Target, an FHA domain-containing protein from Thiomonas: MSKILIFLPDAVSHAIALRQPRLHIGRHRHNTIALPDPHVSGVHAVLQQTDGDWWIEDLGSTNGTWLNGKRINASILLPQDTLRIGGCTLRLLPSARENPDKPSRKTNDQFHEALTVPADFGPTDLMRSI

Starting antibody Fv, heavy and light variable domains: VH: QVQLQQSDAELVKPGASVKISCKASGYIFTDFHIHWVKQKPEQGLEWIGYIRMSDGKTKYNEKFKGKATLTADKSSSTAYMQLNSLTSEDSAVYFCKMAPLEYWGQGTTLTVSS VL: DIVMTQSQKFMSTSLGNRVSVTCKASQNIGQYVAWFQQKPGQSPKTLIYSGSERASGVPDRFTGSGSGTDFTLTINNVQSEDLAEYFCQQSVTTPITFGGGTKLEIK

Structure prediction before any mutation:
Amino acid sequence: MSKILIFLPDAVSHAIALRQPRLHIGRHRHNTIALPDPHVSGVHAVLQQTDGDWWIEDLGSTNGTWLNGKRINASILLPQDTLRIGGCTLRLLPSARENPDKPSRKTNDQFHEALTVPADFGPTDLMRSI
Amino acid sequence: QVQLQQSDAELVKPGASVKISCKASGYIFTDFHIHWVKQKPEQGLEWIGYIRMSDGKTKYNEKFKGKATLTADKSSSTAYMQLNSLTSEDSAVYFCKMAPLEYWGQGTTLTVSS
Amino acid sequence: DIVMTQSQKFMSTSLGNRVSVTCKASQNIGQYVAWFQQKPGQSPKTLIYSGSERASGVPDRFTGSGSGTDFTLTINNVQSEDLAEYFCQQSVTTPITFGGGTKLEIK
């Protein structure tokens, strides 16, 4: 099972298993991945599995979502990438059973095409109640 | 499979220094920390500090500043803790622990005896 | 410093029962609690990390729950090998701090 590695601002590290195809990331404790950092928006980003790939999408955050030092709206997330949200750093740890053939960087057009199927239907009510 | 192998038990005299090692193997990520933890008999766990293996950055529990020095050798994936000016209060089992994923070393017993 | 409090030092139960070991943090630590098992003469063994993530090889009768300040390690169907001391740990900020431990005895 793939995991997300989380490095909090005090450089304390954690791992969370990616048990569902869509995970919300933000400061509020009701996010699937809670980041207790004042520079993170309450509902900041979503990590979503589409066609076997993990994708990160910014949800209109105040301070942005940064991939390898570049601000993004959406991108594929690869194990070699460094994802920054506020003062936190996130890295993908793939499952040992996943083939490590180095996937090429997908474009925003490929990302939007992959998301044209309505994922999980409707808004994420948990995030809206925050 | 991640494994942390610590150096053997030490019997030392008061006033000496000792260097305990913790070798990591079987990991697949580059940004991990080695934490050091002290445990005396019938006592709880006490955090000494950590070292980030990627760049050698350290943080210390204030109680152990001047007592403990943490270093790392990235090429061998080995962290070290040096304890200085040993007294009987330093007699304990010392553990290394990896973060993330929270793997523990087997422990190194230090006995400071005159 | 964040204080982690395990209010019960000792608990006693029978085989097959459910027990809950509790831990309180002095401030909100989100989900970032770990639970360790330590048997006499052994190193700690990680049971739960990041609040509810079960470590590799840990039976599913061990579950972690809670967020914010109140955390629980639940042991379902207690087995004889569960005789141990259980510690919680916060890892939101340094210094990293541990609970005082809870010793589980099995009748």

The site centres on the target's stretch from Asp10 to Arg19, flanked by the strand carrying Leu5 and Phe7 and by Ala34 to Pro36. Antibody residues are marked heavy or light and numbered sequentially along each chain; unmarked residues belong to the target. All structures and outcomes are computed predictions, and none is a laboratory measurement. Each variant is built on, and compared with, the best design so far, the incumbent.

The first variant combines heavy H33G and I34M with light Q31K and I96L, and the predicted verdict is much worse. No reliable binding arrangement emerges. Heavy His33 lies against Phe7 and Ala11 in the incumbent and hydrogen-bonds to the Ala11 backbone. Glycine cannot supply that side-chain support, although the other replacements may share the blame.

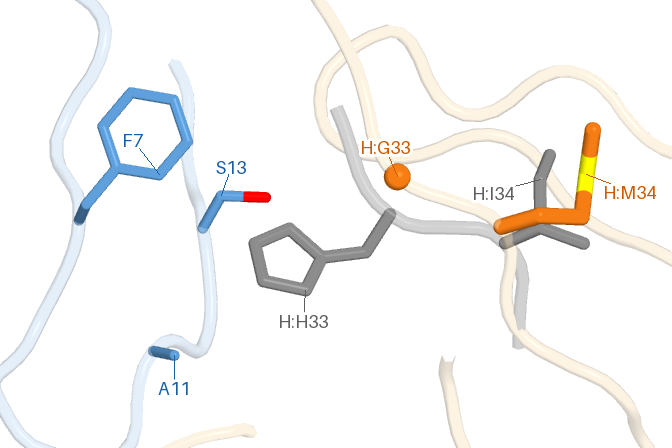
Heavy H33G and I34M overlaid on the incumbent's pose near Phe7, Ala11 and Ser13, with old side chains gray, new ones orange and target residues blue. Each close-up shows one of several predicted models, with close polar atoms joined by dashes; the discussion ignores those that don't recur across predictions.

Under heavy L101I with light Y49M, E53Q and T93V, the modelled interaction is strongly disfavoured, and the pose is again uncertain. Neutral glutamine cannot keep the salt bridge from light Glu53 to Arg19, and valine lacks the hydroxyl that light Thr93 offers Asp10. Either loss could contribute.

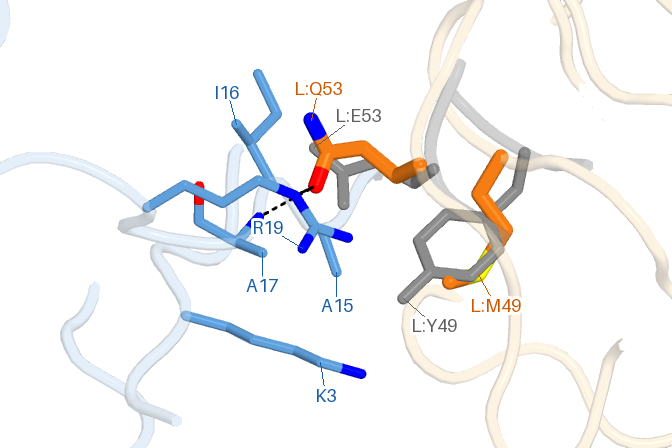
Light E53Q and Y49M near Ala15, Ile16, Ala17 and Arg19.

With heavy H33Y and light T93S, predicted binding goes down. Heavy Tyr33 keeps the Phe7 contact but gives up the histidine's hold on Ala11, while light Ser93 does not maintain the hydrogen bond to Asp10. The cost plausibly lies in this weaker attachment to the target loop.

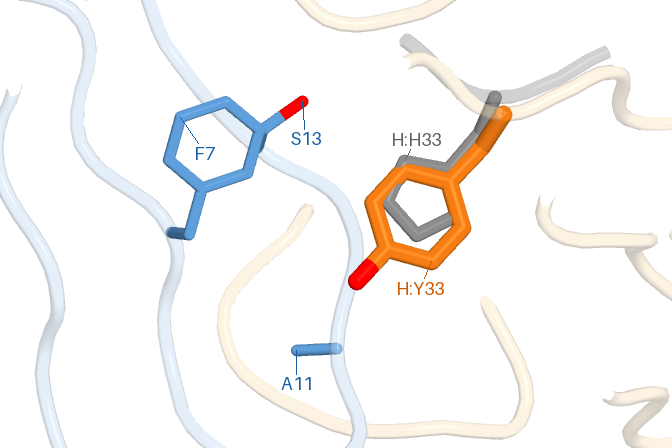
Heavy H33Y beside Phe7, Ala11 and Ser13.

The variant with light Y32D and S50A performs far below the incumbent in the prediction and finds no dependable placement. Light Tyr32 covers Leu8, His14, Ala34 and Pro36, a largely nonpolar patch poorly suited to a small, charged aspartate. Alanine also removes the hydroxyl through which light Ser50 can bond to the Ala15 backbone.

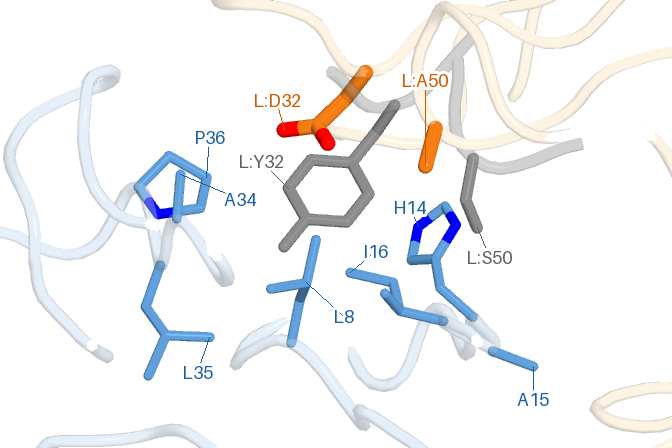
Light Y32D and S50A overlaid on the incumbent's pose near Leu8, His14, Ala15 and Pro36.

The binder bearing heavy H33L, A99T and L101E with light T93S is expected to engage less tightly than the incumbent. In a shifted pose, heavy Leu33 trades Phe7 and Ala11 for Val12, and heavy Thr99 bonds to Ser13 in place of the former backbone link. Heavy Glu101 loses the leucine's contact with Ala15, and light Ser93 only grazes Asp10.

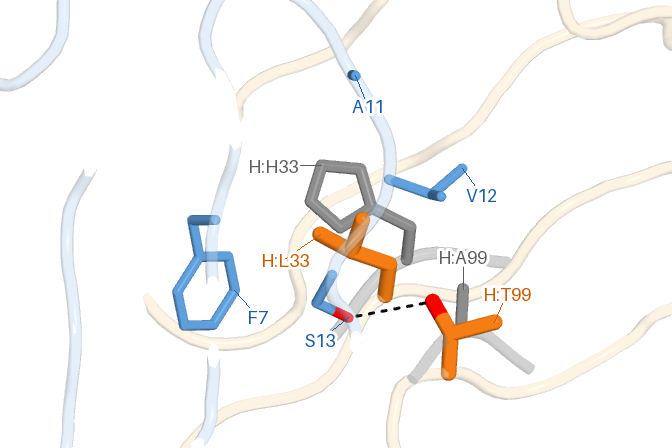
Heavy H33L and A99T beside Phe7, Ala11, Val12 and Ser13.

Heavy F29W with light S91N leaves the predicted hold looser. The larger ring of heavy Trp29 rests on Leu93 instead of Leu5. Light Asn91 keeps the backbone bond to His14, adds contact with Val12 and His14, and bonds to the Ser13 backbone. These gains leave the decline without a clear explanation.

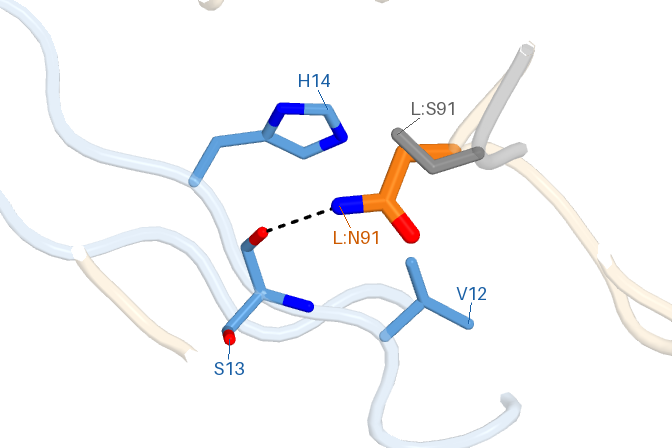
Light S91N beside Val12, Ser13 and His14.

For heavy H33Y and H35I, the computed verdict is better, and both are carried forward. Heavy Tyr33 moves from Phe7 and Ala11 onto Val12 and Ser13, and heavy Ile35 reaches Val12 where the histidine had no stable contact. Heavy Tyr50 and Ala99 also close around Val12. This hydrophobic enclosure appears to outweigh the loss of light Ile96 from Val12 and a weaker grip of light Thr94 on Asp10. Since heavy H33Y appeared earlier in a poorer variant, its value probably depends on its partners.

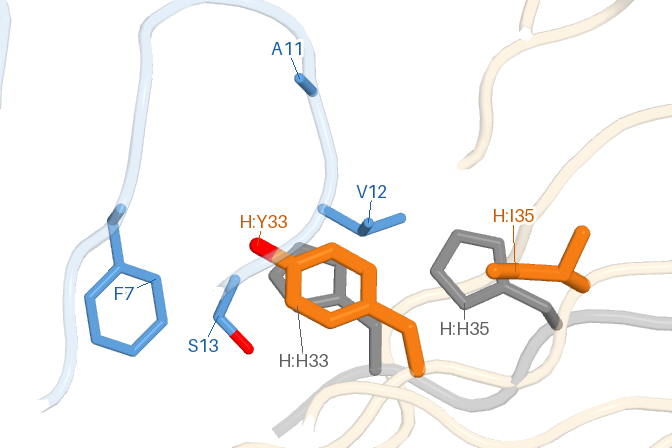
Heavy H33Y and H35I beside Phe7, Ala11, Val12 and Ser13.

Under light Y32F and T93S, the predicted interaction is favoured, and this variant becomes the incumbent. Light Phe32 retains Ile6, Leu8, His14, Ile16 and Pro36 and exchanges Ala34, including the backbone hydrogen bond, for Leu35. So nonpolar a patch may prefer a ring without a hydroxyl. Light residue 93 only brushes Ala11 before and after, which points to the ring without isolating it.

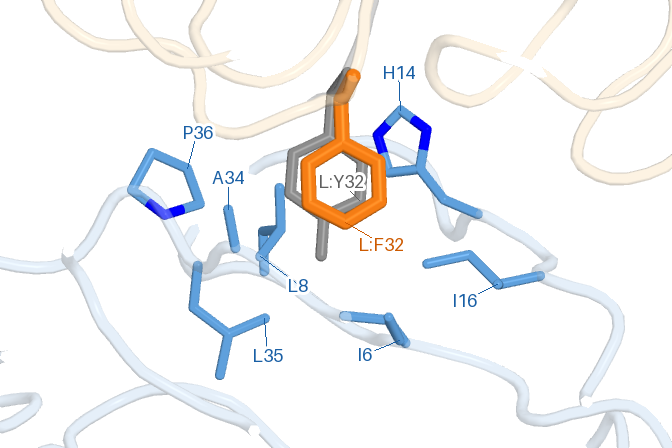
Light Y32F among Ile6, Leu8, His14, Ile16, Leu35 and Pro36, with the old binder overlaid on the new pose.

With light I29L and G30D, modelled binding falls. Light Asp30 presses against Ala34 and Pro36, which the glycine scarcely reached, and light Leu29 loses a faint contact with Pro36. The pose shifts, separating light Phe32 from Leu35 and light Glu53 from Ile16. The added side chain may crowd this edge.

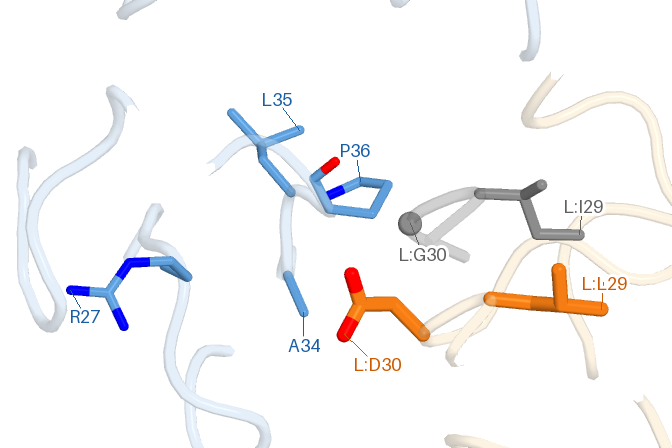
Light G30D and I29L near Arg27, Ala34, Leu35 and Pro36.

The variant with heavy K59R and light S91N is predicted to perform far worse than the incumbent. Heavy Arg59 preserves the salt bridge to Asp10, and light Asn91 keeps the backbone bond to His14 while adding contact with Val12 and His14. The contacts do not account for the drop, though light S91N is common to this and an earlier decline.

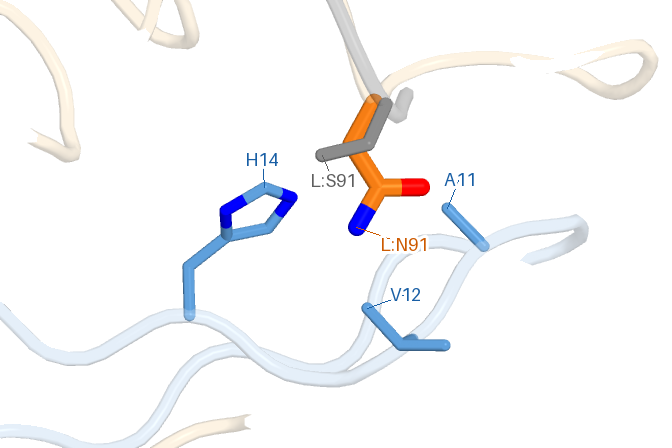
Light S91N beside Ala11, Val12 and His14.

The binder bearing heavy L101E with light S50N, A55K and S91E is expected to engage more tightly, and all four replacements are retained. Light Asn50 keeps the bond to the Ala15 backbone and adds contact with Ile16, which light Gln31 and Glu53 relinquish. Light Glu91 keeps the backbone bond to His14 and, being longer, reaches Val12. Heavy residue 101 and light residue 55 have no stable target contact before or after. No single replacement can be credited.

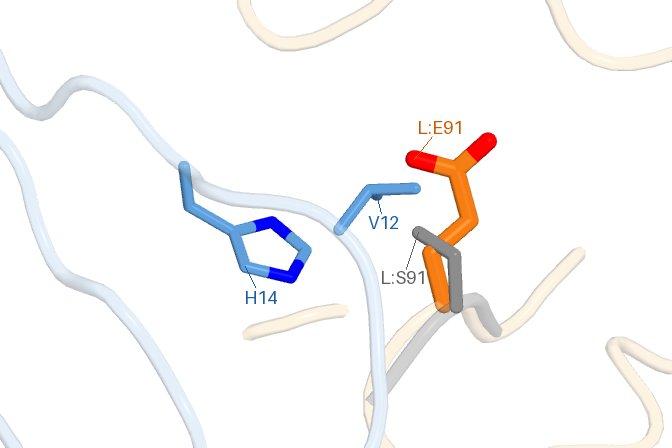
Light S91E beside Val12 and His14.

Heavy D31W with light F32I, N50D and E91N leaves the predicted hold far looser, with no trustworthy pose. Isoleucine is hydrophobic but probably cannot span the patch under light Phe32. Aspartate, unlike light Asn50, has no amide to donate a hydrogen bond to Ala15. Heavy Asp31 had only skimmed Leu115, and the individual effects remain unresolved.

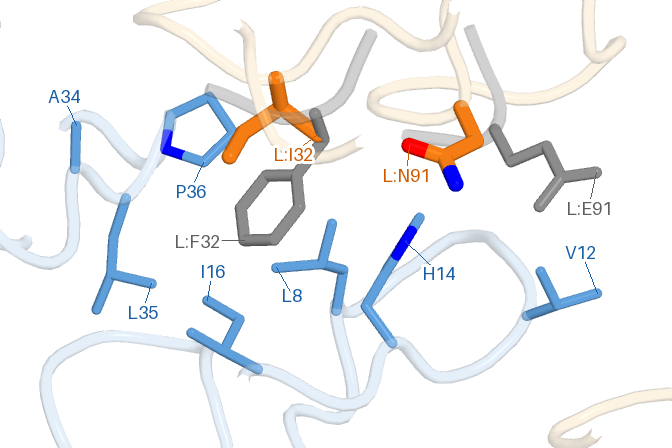
Light F32I and E91N overlaid on the incumbent's pose near Leu8, Val12, His14 and Pro36.

For heavy Y33H and I35H, which restore the starting histidines, the computed verdict is much worse. Neither holds Val12, and heavy Tyr50 loses it too, while heavy Phe29 leaves Lys3 and Leu93. The reversal supports the value of the tyrosine and isoleucine as a pair.

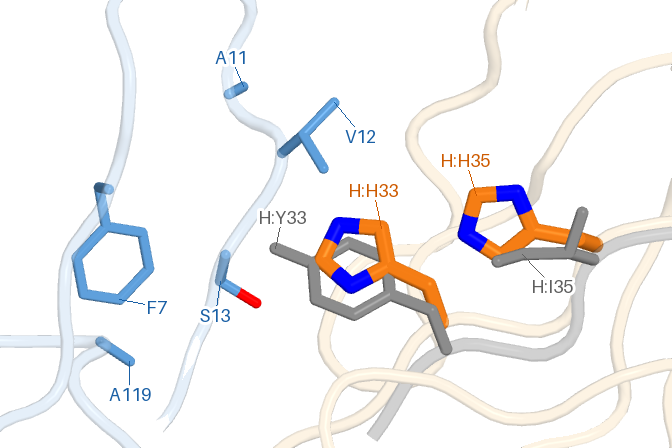
Heavy Y33H and I35H near Phe7, Ala11, Val12 and Ser13.

Under heavy Y33R and light N50T, the modelled interaction is heavily disfavoured. Heavy Arg33 still touches Val12 and hydrogen-bonds to Ser13, but heavy Ile35 and Ala99 lose Val12, suggesting that a flexible, charged side chain supports the enclosure poorly. Light Thr50 meets His14 and forfeits both Ile16 and the Ala15 bond.

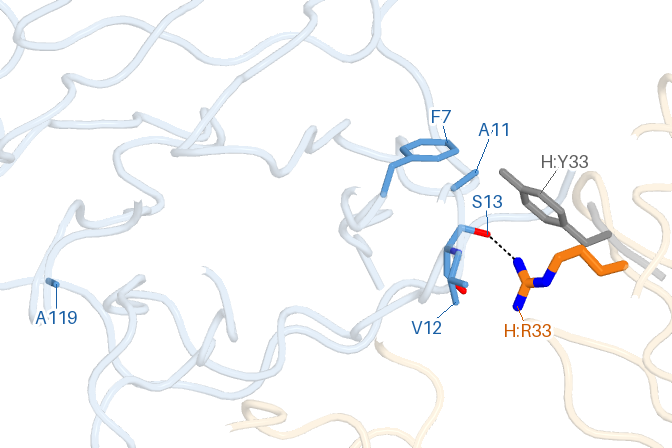
Heavy Y33R near Phe7, Ala11, Val12 and Ser13.

With heavy Y33F and P100A, predicted binding drops sharply. Heavy Phe33 keeps Val12 and Ser13 and adds Phe7. Heavy Ala100 retains His14 and Ala15 and gains a backbone bond to Ser13, but loses the proline's contact with Leu5. Light Phe32 also leaves Ile6. Losing proline's rigidity may matter, although the contacts explain so large a fall only in part.

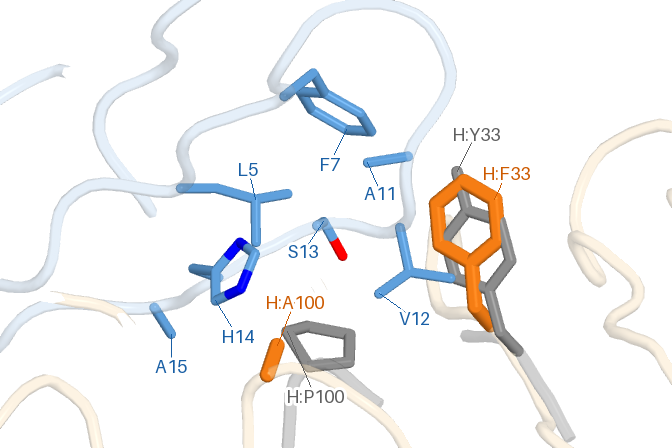
Heavy P100A and Y33F near Leu5, Phe7, Val12, Ser13, His14 and Ala15.

The variant with heavy D55Q and light F32S fares far worse than the incumbent in the prediction and lacks a well-defined pose. Heavy Asp55 has no stable target contact, so the likelier cause is the small, polar serine, which cannot cover the patch under light Phe32.

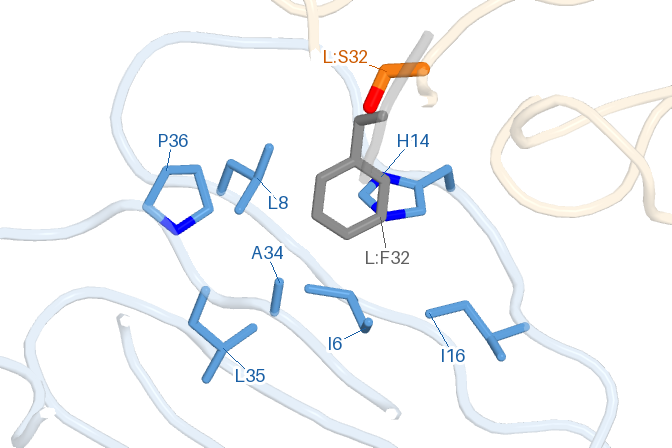
Light F32S overlaid on the incumbent's pose among Ile6, Leu8, His14, Ile16, Leu35 and Pro36.

The best design overall carries heavy H33Y, H35I and L101E with light Y32F, S50N, A55K, S91E and T93S. It is predicted to bind far better than the start, with a confidently modelled interface.

Final sequence: VH: QVQLQQSDAELVKPGASVKISCKASGYIFTDFYIIWVKQKPEQGLEWIGYIRMSDGKTKYNEKFKGKATLTADKSSSTAYMQLNSLTSEDSAVYFCKMAPEEYWGQGTTLTVSS VL: DIVMTQSQKFMSTSLGNRVSVTCKASQNIGQFVAWFQQKPGQSPKTLIYNGSERKSGVPDRFTGSGSGTDFTLTINNVQSEDLAEYFCQQEVSTPITFGGGTKLEIK

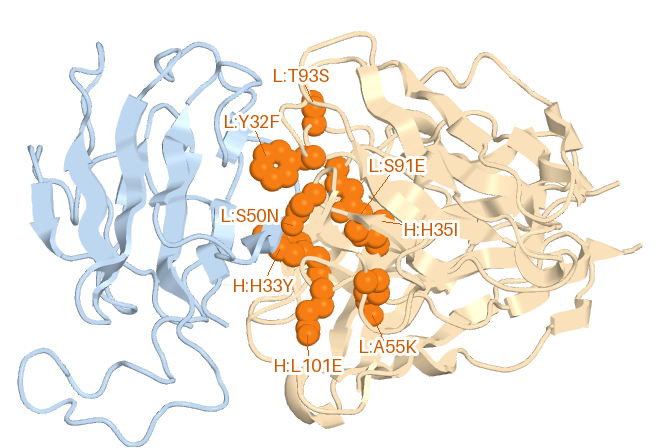
The final complex, with the target pale blue, the binder pale orange and side chains that differ from the start as orange spheres.

The predictions favour a binder that covers two hydrophobic features of this target. Val12 is best enclosed by aromatic and aliphatic side chains, here heavy Tyr33 and Ile35 assisted by heavy Tyr50 and Ala99. The patch of Ile6, Leu8, His14, Ile16, Leu35 and Pro36 suits an aromatic ring at light position 32, with phenylalanine in the best design. Heavy Pro100 adds coverage of Leu5, His14 and Ala15. Polar contacts surround these centres: heavy Lys59 and light Thr94 meet Asp10, light Glu53 pairs with Arg19, light Asn50 and Gln31 bond to the backbones of Ala15 and Ala34, and the backbone of light Glu91 bonds to His14.

The predictions argue against restoring the histidines at heavy positions 33 and 35, and against non-aromatic side chains at light position 32. Asparagine at light 91, aspartate at light 30, arginine at heavy 33 and alanine at heavy 100 also merit caution, though each appears only alongside other replacements.